Client: How does a nanobody grip a surface where acidic side chains lie among small hydrophobic patches? My target is a Bacteroidota demethylmenaquinone methyltransferase.

Target sequence: MSDNKIILPDQASQEQKHVQVRKMFNSISGNYDKLNKVITFGMEKGWKKNVYNLVAAKSPNKILDIATGTGDMLLLFANSKASEIIGTDISEGMLAVAEEKVKQLGLENRIKLDQQDAENLEFPNNTFDAISITYGIRNFENLDKCLQEIYRVTAPGGQLIVLETSVPQNFILKSGHLIYTKWIMPLLSRMFSKDKTAYKYLSKSALNFPYGEALKKRFEQAGYTDVKIMPQFFGASSIYQGIKK

Starting nanobody: ELQLVESGGGLVQAGGSLTVSCAASGRIEDYFGLGWSRQAPGKERELVAGIRYSGRTYYADSVKGRFTISRDNAKNTLYLQMNSLKPEDTAMYYCAADLVPSGWSGFRDDFDYWGQGTQVTVSG

Backbone model:
Amino acid sequence: MSDNKIILPDQASQEQKHVQVRKMFNSISGNYDKLNKVITFGMEKGWKKNVYNLVAAKSPNKILDIATGTGDMLLLFANSKASEIIGTDISEGMLAVAEEKVKQLGLENRIKLDQQDAENLEFPNNTFDAISITYGIRNFENLDKCLQEIYRVTAPGGQLIVLETSVPQNFILKSGHLIYTKWIMPLLSRMFSKDKTAYKYLSKSALNFPYGEALKKRFEQAGYTDVKIMPQFFGASSIYQGIKK
Amino acid sequence: ELQLVESGGGLVQAGGSLTVSCAASGRIEDYFGLGWSRQAPGKERELVAGIRYSGRTYYADSVKGRFTISRDNAKNTLYLQMNSLKPEDTAMYYCAADLVPSGWSGFRDDFDYWGQGTQVTVSG
């Protein structure tokens, strides 16, 4: 943990990470969904469905999806019985894409979108029965401050579900994963994206973000209990589940 | 169900000051947003000022620098301090509360709960 460097979209820039991340996601919001399908070989749909199943199993009424991006998880949560589904993101460009999807499906009464910074969430204490973060947590500038805010807005008995990239434990799979994320994935993103710097940052940030037991410990330090790690695709991604008692 | 009761309205001369208050029947710290809207005769209702749970505030351009929204969570009361009042500020002032963001900005005139209003009349 203490040896991790801060990974920025533009290392030469003097701007803070959250400002750089917002600008980066605004610039790529139009083609983000298409490129992610190519990079993950289409497998992220299944992993997102596993997140949905965990959330829906506890029959939540109020769901918050942080770093919701273009809103794929929000549309999945609309299949639940939850009466309130809130999506937040720092990027206006991503939220504009998500809003268009919600409008096209007639879901405006159940799904609300709001621009917020996870370091200072604007919701009252104990608001949400379930909180999800899918492939966004590695972009937080101050992870522990964000987790403190996320814990604050989690209702008693509520849960935090995080899906994020990880590194496989098996040596052969770890080596293949590192080659793919370091060399192949940035090359593919250059072929399909106008903002090649953004996708290089996404690959690099995934390799340098804490995962597995290190990330579980940060959830526990924020106050979550019974924290579980559920590896996906041999540990290339992982789902984390934590409970607020 | 949250009930909001405004008070403190009245007649005031141009250039004067007035504070309107809104007493809530429940804990205002349990709400995402609180606000003041106004409606002048023959005009549409407009959001004048808002305050989120976080403390982030909004002011309409027409009142910026003259009006201040504040709250007292212990008393479950929302305030609007109105300084340098103009005849154009004459309106019925409504207190409002919101459980979730209402659309993109969250500072729209689209709240879940409304008071019955208090009249502010600026003469002069």
């Amino acid at each position: 943990m203490s040896d991790n460097k801060i990974i920025l979209p533009d290392q030469a820039s003097q701007e803070q990470k959250h400002v750089q991340v917002r600008k980066m996601f605004n610039s790529i919001s139009g083609n983000y969904d298409k490129l992610n399908k190519v990079i993950t070989f289409g497998m992220e749909k299944g992993w997102k469905k596993n997140v949905y199943n965990l959330v829906a199993a506890k029959s939540p009424n109020k769901i918050l999806d942080i770093a919701t991006g273009t809103g794929d998880m929000l549309l999945l949560f609309a299949n639940s019985k939850a009466s309130e589904i809130i999506g937040t993101d720092i990027s206006e460009g991503m939220l504009a894409v998500a809003e268009e999807k919600v409008k096209q499906l007639g879901l405006e009464n159940r799904i609300k979108l709001d621009q917020q910074d996870a370091e200072n969430l604007e919701f009252p204490n104990n608001t949400f029965d379930a909180i999800s973060i899918t492939y966004g947590i590695r972009n937080f500038e101050n992870l522990d401050k964000c987790l403190q805010e996320i814990y604050r807005v989690t209702a008693p008995g509520g849960q935090l579900i995080v899906l994020e990239t990880s590194v496989p434990q098996n040596f052969i799979l770890k080596s293949g994963h590192l080659i793919y994320t370091k060399w192949i994935m940035p090359l593919l993103s250059r072929m399909f994206s106008k903002d090649k710097t953004a996708y290089k940052y996404l690959s690099k940030s995934a390799l340098n973000f804490p995962y597995g037991e290190a990330l579980k410990k940060r959830f526990e330090q924020a106050g979550y209990t019974d924290v579980k790690i559920m590896p996906q695709f041999f540990g290339a991604s992982s789902i984390y589940q934590g409970i607020k008692k | 169900e949250l009930q909001l009761v405004e008070s403190g309205g009245g007649l005031v001369q141009a250039g004067g000051s007035l504070t309107v208050s809104c007493a809530a029947s429940g804990r205002i710290e349990d709400y995402f947003g609180l606000g003041w809207s106004r409606q002048a005769p023959g005009k549409e209702r407009e959001l004048v000022a808002g305050i989120r749970y976080s403390g982030r505030t909004y002011y309409a351009d027409s009142v910026k620098g003259r009006f201040t929204i504040s709250r007292d969570n212990a008393k479950n009361t929302l305030y609007l301090q109105m300084n340098s009042l103009k005849p154009e500020d004459t309106a019925m002032y409504y207190c409002a509360a919101d459980l979730v963001p209402s659309g993109w900005s969250g500072f729209r005139d689209d709240f879940d709960y409304w008071g019955q209003g208090t009249q502010v009349t600026v003469s002069g």

Consultant: It has to offset the cost of stripping water from charged groups. Every verdict on binding here comes from a computed assessment of the interface, and the structures too are predicted, not measured. Numbering runs sequentially along each chain, without an antibody scheme.

Client: What do L99R and W104I in CDR3 do?

Consultant: This variant is predicted to bind more tightly and becomes the current lead. Ile104 keeps tryptophan's contacts with target Leu95 and Glu99, loses Glu92 and Ala96, and gains a backbone-to-backbone hydrogen bond with Gln115. Binder Val100 also reaches target Glu84. Leu99 had no steady partner, while Arg99 sits near the like-charged target Lys62. The smaller isoleucine may let the backbone approach, but neither change is isolated.

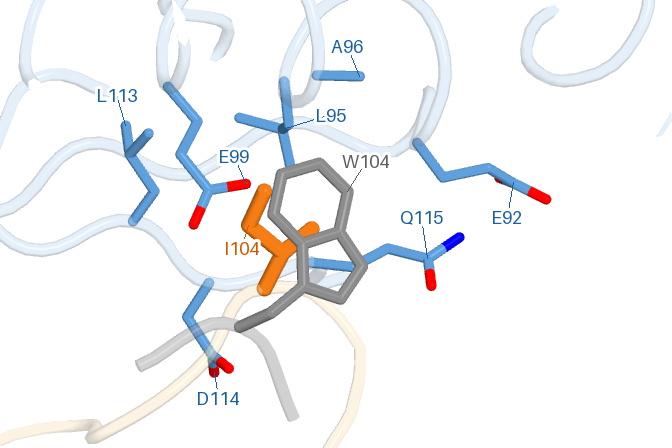
W104I beside target Leu95, Glu99 and Gln115, with the old side chain gray, the new orange and target residues blue. These views use one predicted model apiece and draw its polar contacts as dashes; only those that persist from model to model count as bonds in the text.

Client: And Y31V, Y53R, P101S and I104L together?

Consultant: They are predicted to be very harmful, leaving no reliable placement on the target. Binder Tyr53, Pro101 and Ile104 all supplied packing, while Tyr31 only grazed target Pro124, so several losses could contribute.

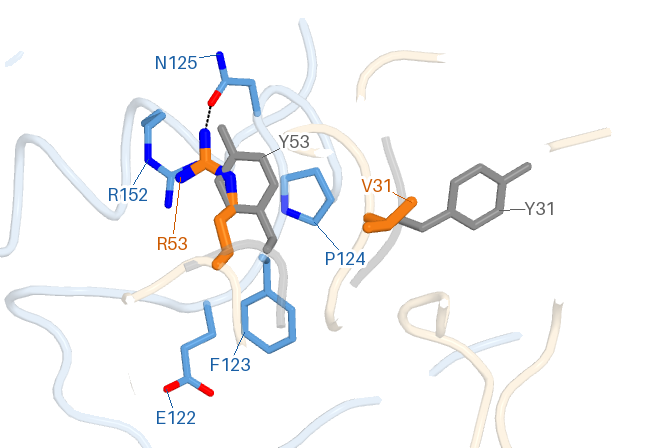
Y53R and Y31V near target Glu122, Phe123 and Pro124.

Client: What about R52T, V100L, I104V and G106R?

Consultant: That variant is far inferior by the score, and its position is uncertain. Losing the salt bridges from binder Arg52 to target Asp114 and Glu122 is a plausible cause, though the CDR3 changes may also matter.

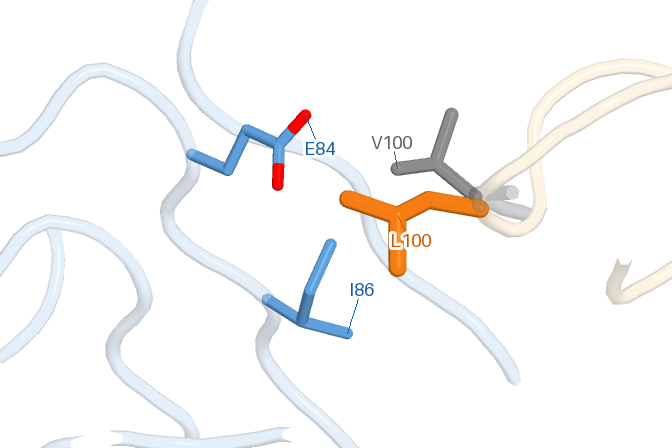
V100L beside target Glu84 and Ile86.

Client: How does F32Y in CDR1 fare?

Consultant: It is predicted to bind much more weakly, with no dependable complex. Phe32 rested against target Glu122 and Phe123, where an added hydroxyl may lack room or a partner.

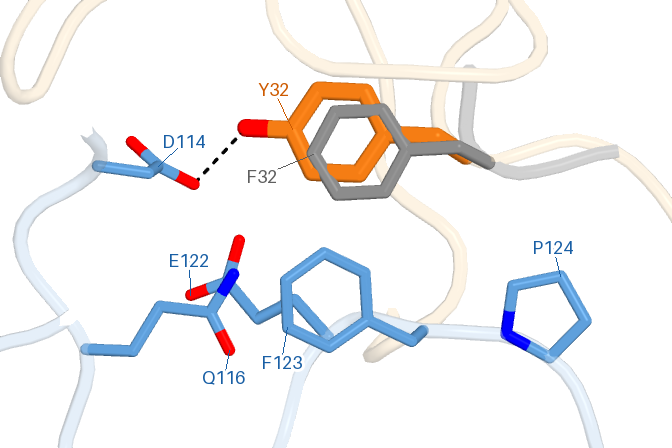
F32Y near target Glu122 and Phe123.

Client: And S105N in CDR3?

Consultant: It is expected to be a stronger binder and is carried forward. Serine had no lasting contact; asparagine makes a backbone hydrogen bond with target Asp114 and a hydrogen bond with Gln115. Its longer amide side chain probably reaches where serine cannot. Binder Ile104 also gains contact with target Leu113.

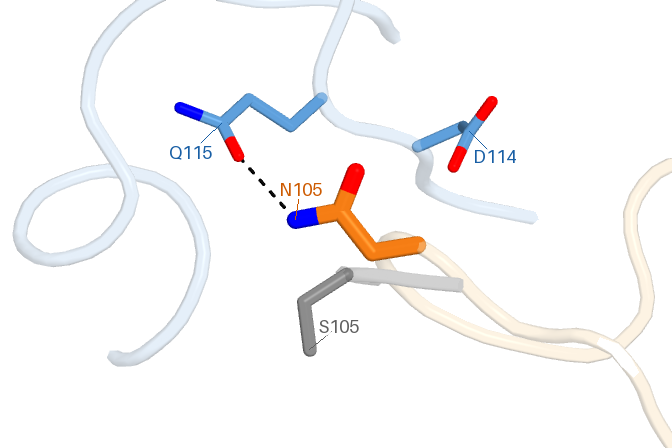
S105N beside target Asp114 and Gln115.

Client: What happens with D30V and I104L?

Consultant: The pair is predicted to be very harmful. Leu104 keeps target Leu95 and Leu113 but loses Glu99. Binder Asn105 loses its bond to target Gln115, and binder Val100 its contact with target Lys112, suggesting a shifted loop. Binder position 30 skims target Pro124 either way, but cannot be cleared of blame.

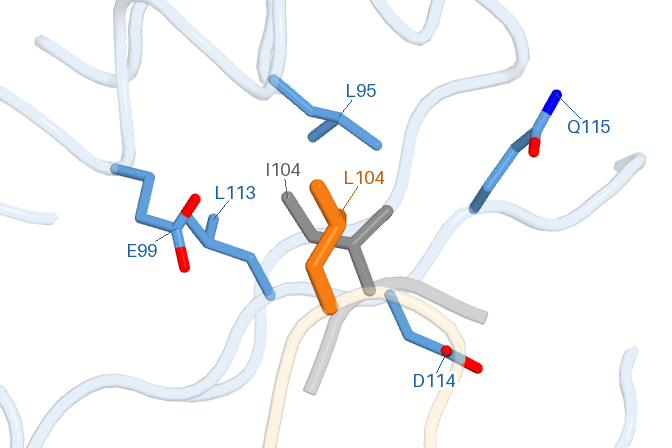
I104L among target Leu95, Glu99 and Leu113.

Client: What about F32H?

Consultant: A much weaker binder is expected, with no credible placement. Histidine, like tyrosine, brings polarity to the ring that met target Glu122 and Phe123, suggesting that this spot prefers a nonpolar ring.

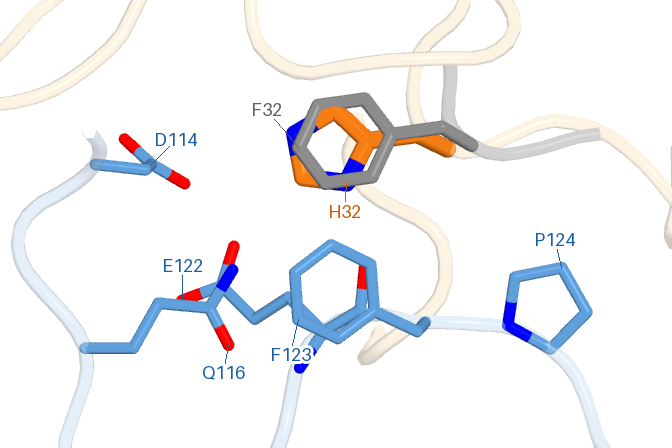
F32H near target Glu122 and Phe123.

Client: And P101R in CDR3?

Consultant: It is far inferior by the score, and the complex is unresolved. Proline nestled against target Ile86, Asp114 and Phe123. Despite the nearby acid, arginine probably cannot replace that compact, loop-stiffening ring.

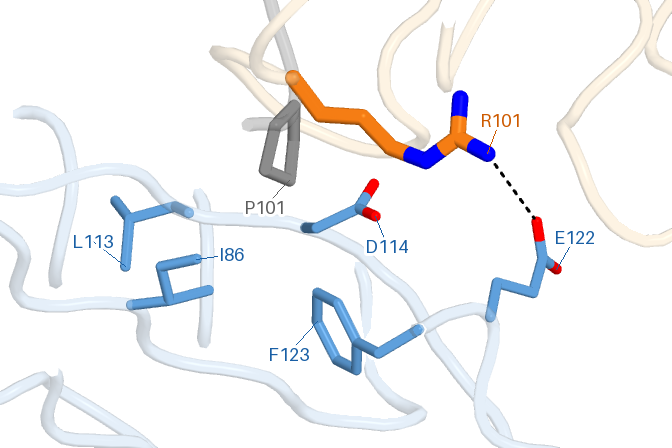
P101R among target Ile86, Asp114 and Phe123.

Client: What does R56N in CDR2 do?

Consultant: The variant is predicted to bind far more weakly and has no trustworthy orientation. Arg56 formed a salt bridge with target Glu122, which short, neutral asparagine cannot reproduce.

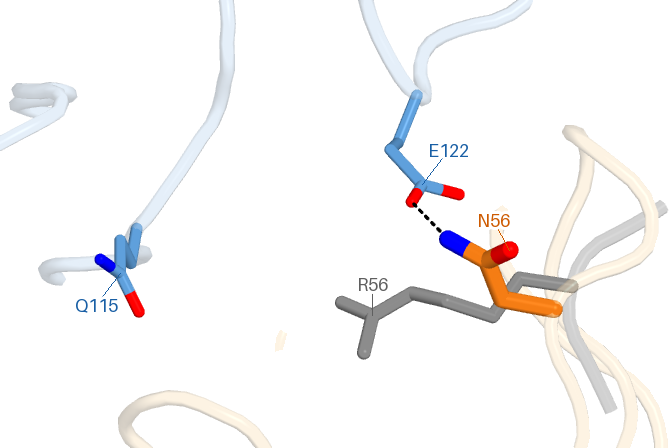
R56N near target Gln115 and Glu122.

Client: How about V100T in CDR3?

Consultant: It is predicted to be helpful and joins the current lead. Valine touched target Glu84, Ile86 and Lys112; threonine keeps only Ile86. The contacts don't explain the gain, though a hydroxyl may suit those charged surroundings better than a methyl.

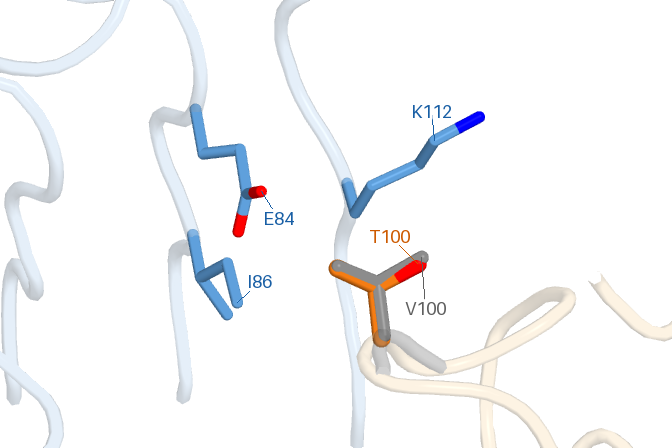
V100T beside target Glu84, Ile86 and Lys112.

Client: And Y53F in CDR2?

Consultant: That is predicted to be harmless, with no clear gain, so Tyr53 stays. Phenylalanine still lies against target Glu122, Phe123 and Pro124 but loses the hydrogen bond to Asn125, which therefore seems dispensable.

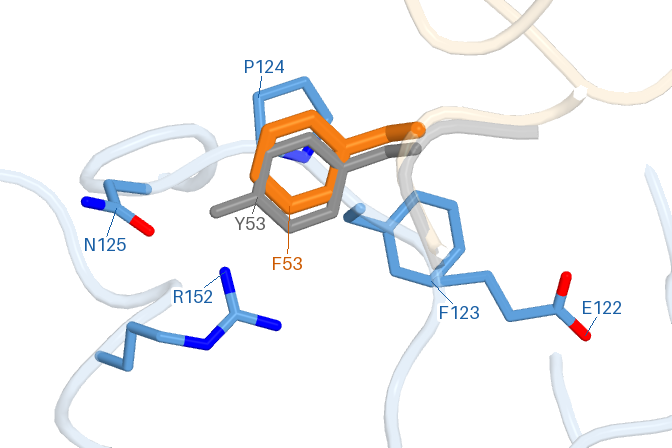
Y53F beside target Phe123, Pro124 and Asn125.

Client: What about Y53D?

Consultant: It is expected to be a much weaker binder, with no convincing fit. Aspartate removes the ring and would put negative charge near target Glu122. Together with Y53F, this suggests the ring is what counts.

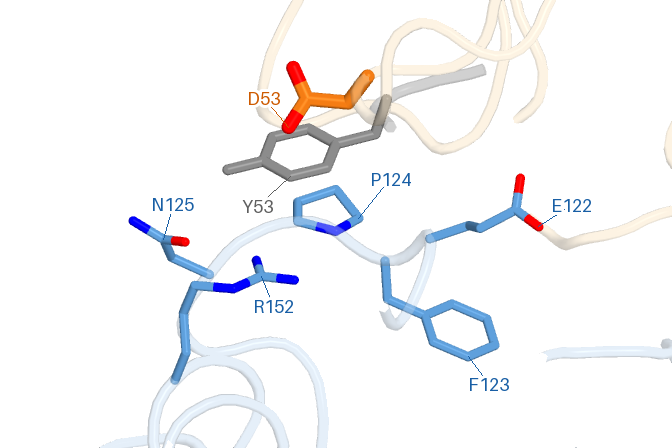
Y53D, laid onto the earlier design's pose, near target Glu122, Phe123 and Pro124.

Client: How does G103R in CDR3 fare?

Consultant: By the score it is far inferior, and its binding mode is uncertain. Glycine only brushed target Leu113 and Asp114, so its value may lie in its small size or backbone freedom.

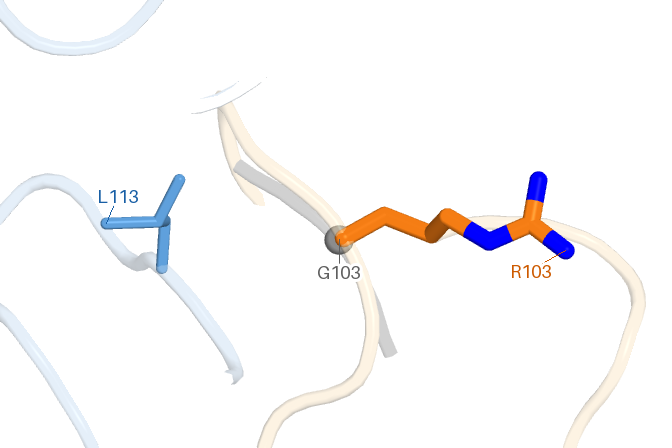
G103R beside target Leu113.

Client: And F32G, S54T, N105Y and G106R together?

Consultant: They are predicted to be very harmful. Gly32 gives up the ring's packing, and Tyr105 trades hydrogen bonds with target Asp114 and Gln115 for contact with Glu92. Thr54 still bonds to target Glu122, while Arg106 finds no steady partner. Binder Arg52 also loses its bridge to target Glu122, and binder Pro101 its contact with target Asp114. No single change can be blamed.

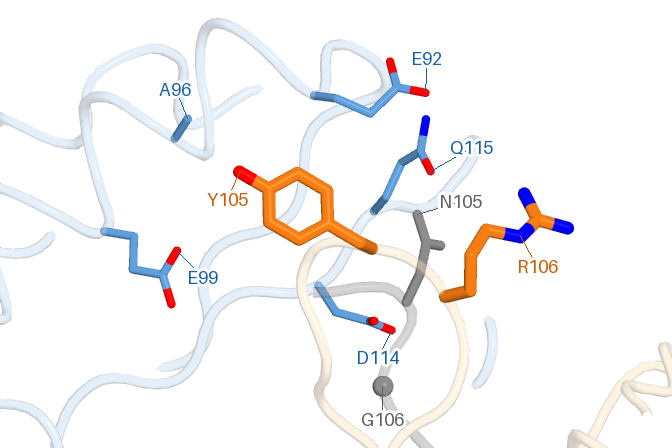
N105Y and G106R near target Glu92, Asp114 and Gln115.

Client: What about F32E, R52K, T100E and P101D?

Consultant: This variant is predicted to bind much more weakly and cannot be placed reliably. The new acids replace packing residues near target Glu84, Asp114 and Glu122, so repulsion is plausible. Lysine may also fail to reproduce binder Arg52's salt bridges.

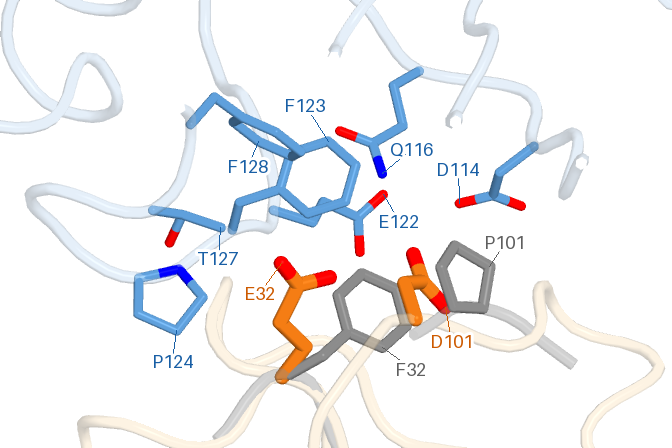
P101D and F32E, laid onto the earlier design's pose, near target Asp114, Glu122 and Phe123.

Client: And G33Q, D98G, R108K and D109N?

Consultant: That combination is superior by the score and becomes the current lead. None of these CDR1 and CDR3 positions steadily touches the target before or after, although binder Thr100 gains contact with target Glu84. Altered loop shape or reduced negative charge might help indirectly.

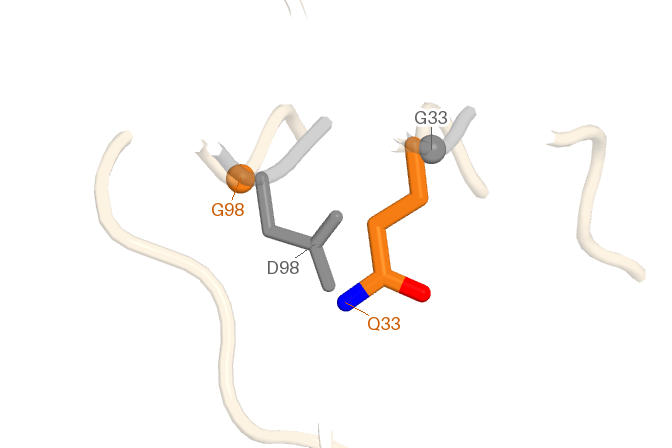
G33Q and D98G, with no target residue close enough to draw.

Client: What does D30I in CDR1 do?

Consultant: It is predicted to be very harmful, so Asp30 stays. Both side chains merely graze target Pro124, leaving the result unexplained by contacts. It does suggest that D30V may have contributed to the earlier loss alongside I104L.

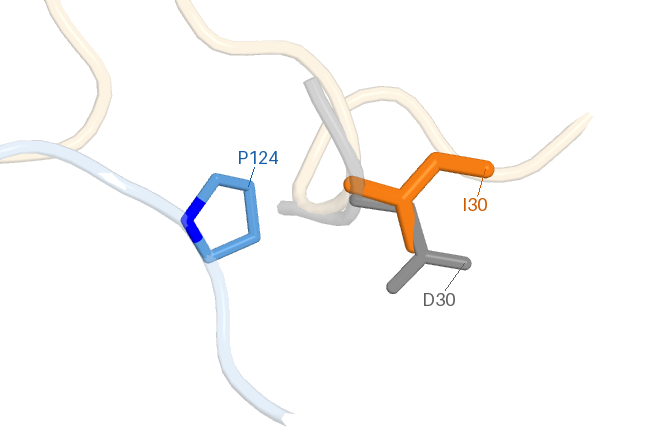
D30I near target Pro124.

Client: Which design comes out best overall?

Consultant: The current lead, carrying G33Q, D98G, L99R, V100T, W104I, S105N, R108K and D109N. It is predicted to bind far more tightly than the start, with a confidently modelled interface that includes a salt bridge from binder Asp110 to target Lys112.

Final sequence: ELQLVESGGGLVQAGGSLTVSCAASGRIEDYFQLGWSRQAPGKERELVAGIRYSGRTYYADSVKGRFTISRDNAKNTLYLQMNSLKPEDTAMYYCAAGRTPSGINGFKNDFDYWGQGTQVTVSG

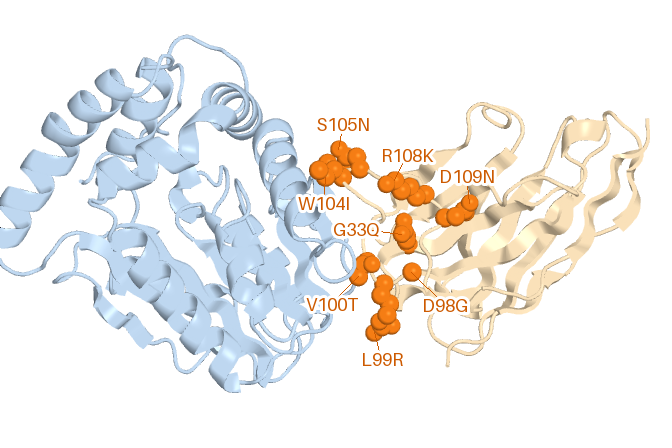
The whole final complex, with the target pale blue, the binder pale orange and side chains that differ from the start as orange spheres.

Client: So what does this target want from a binder?

Consultant: The predictions favor arginines at binder positions 52 and 56 and a hydroxyl at 54, all engaging target Glu122, with Arg52 also reaching target Asp114. Around target Phe123, they favor the binder's Phe32, its compact Pro101 and either tyrosine or phenylalanine at 53.

Elsewhere in CDR3, they favor threonine at 100 against target Ile86, glycine at 103, and asparagine at 105 for hydrogen bonds to target Asp114 and Gln115. Binder Ile104 covers target Leu95 and Leu113, though its contribution is never isolated.

They argue against polar rings at binder position 32, arginine at 101 or 103, isoleucine at 30, giving up the salt bridge at 56, and replacing packing residues with acids that face this already acidic surface.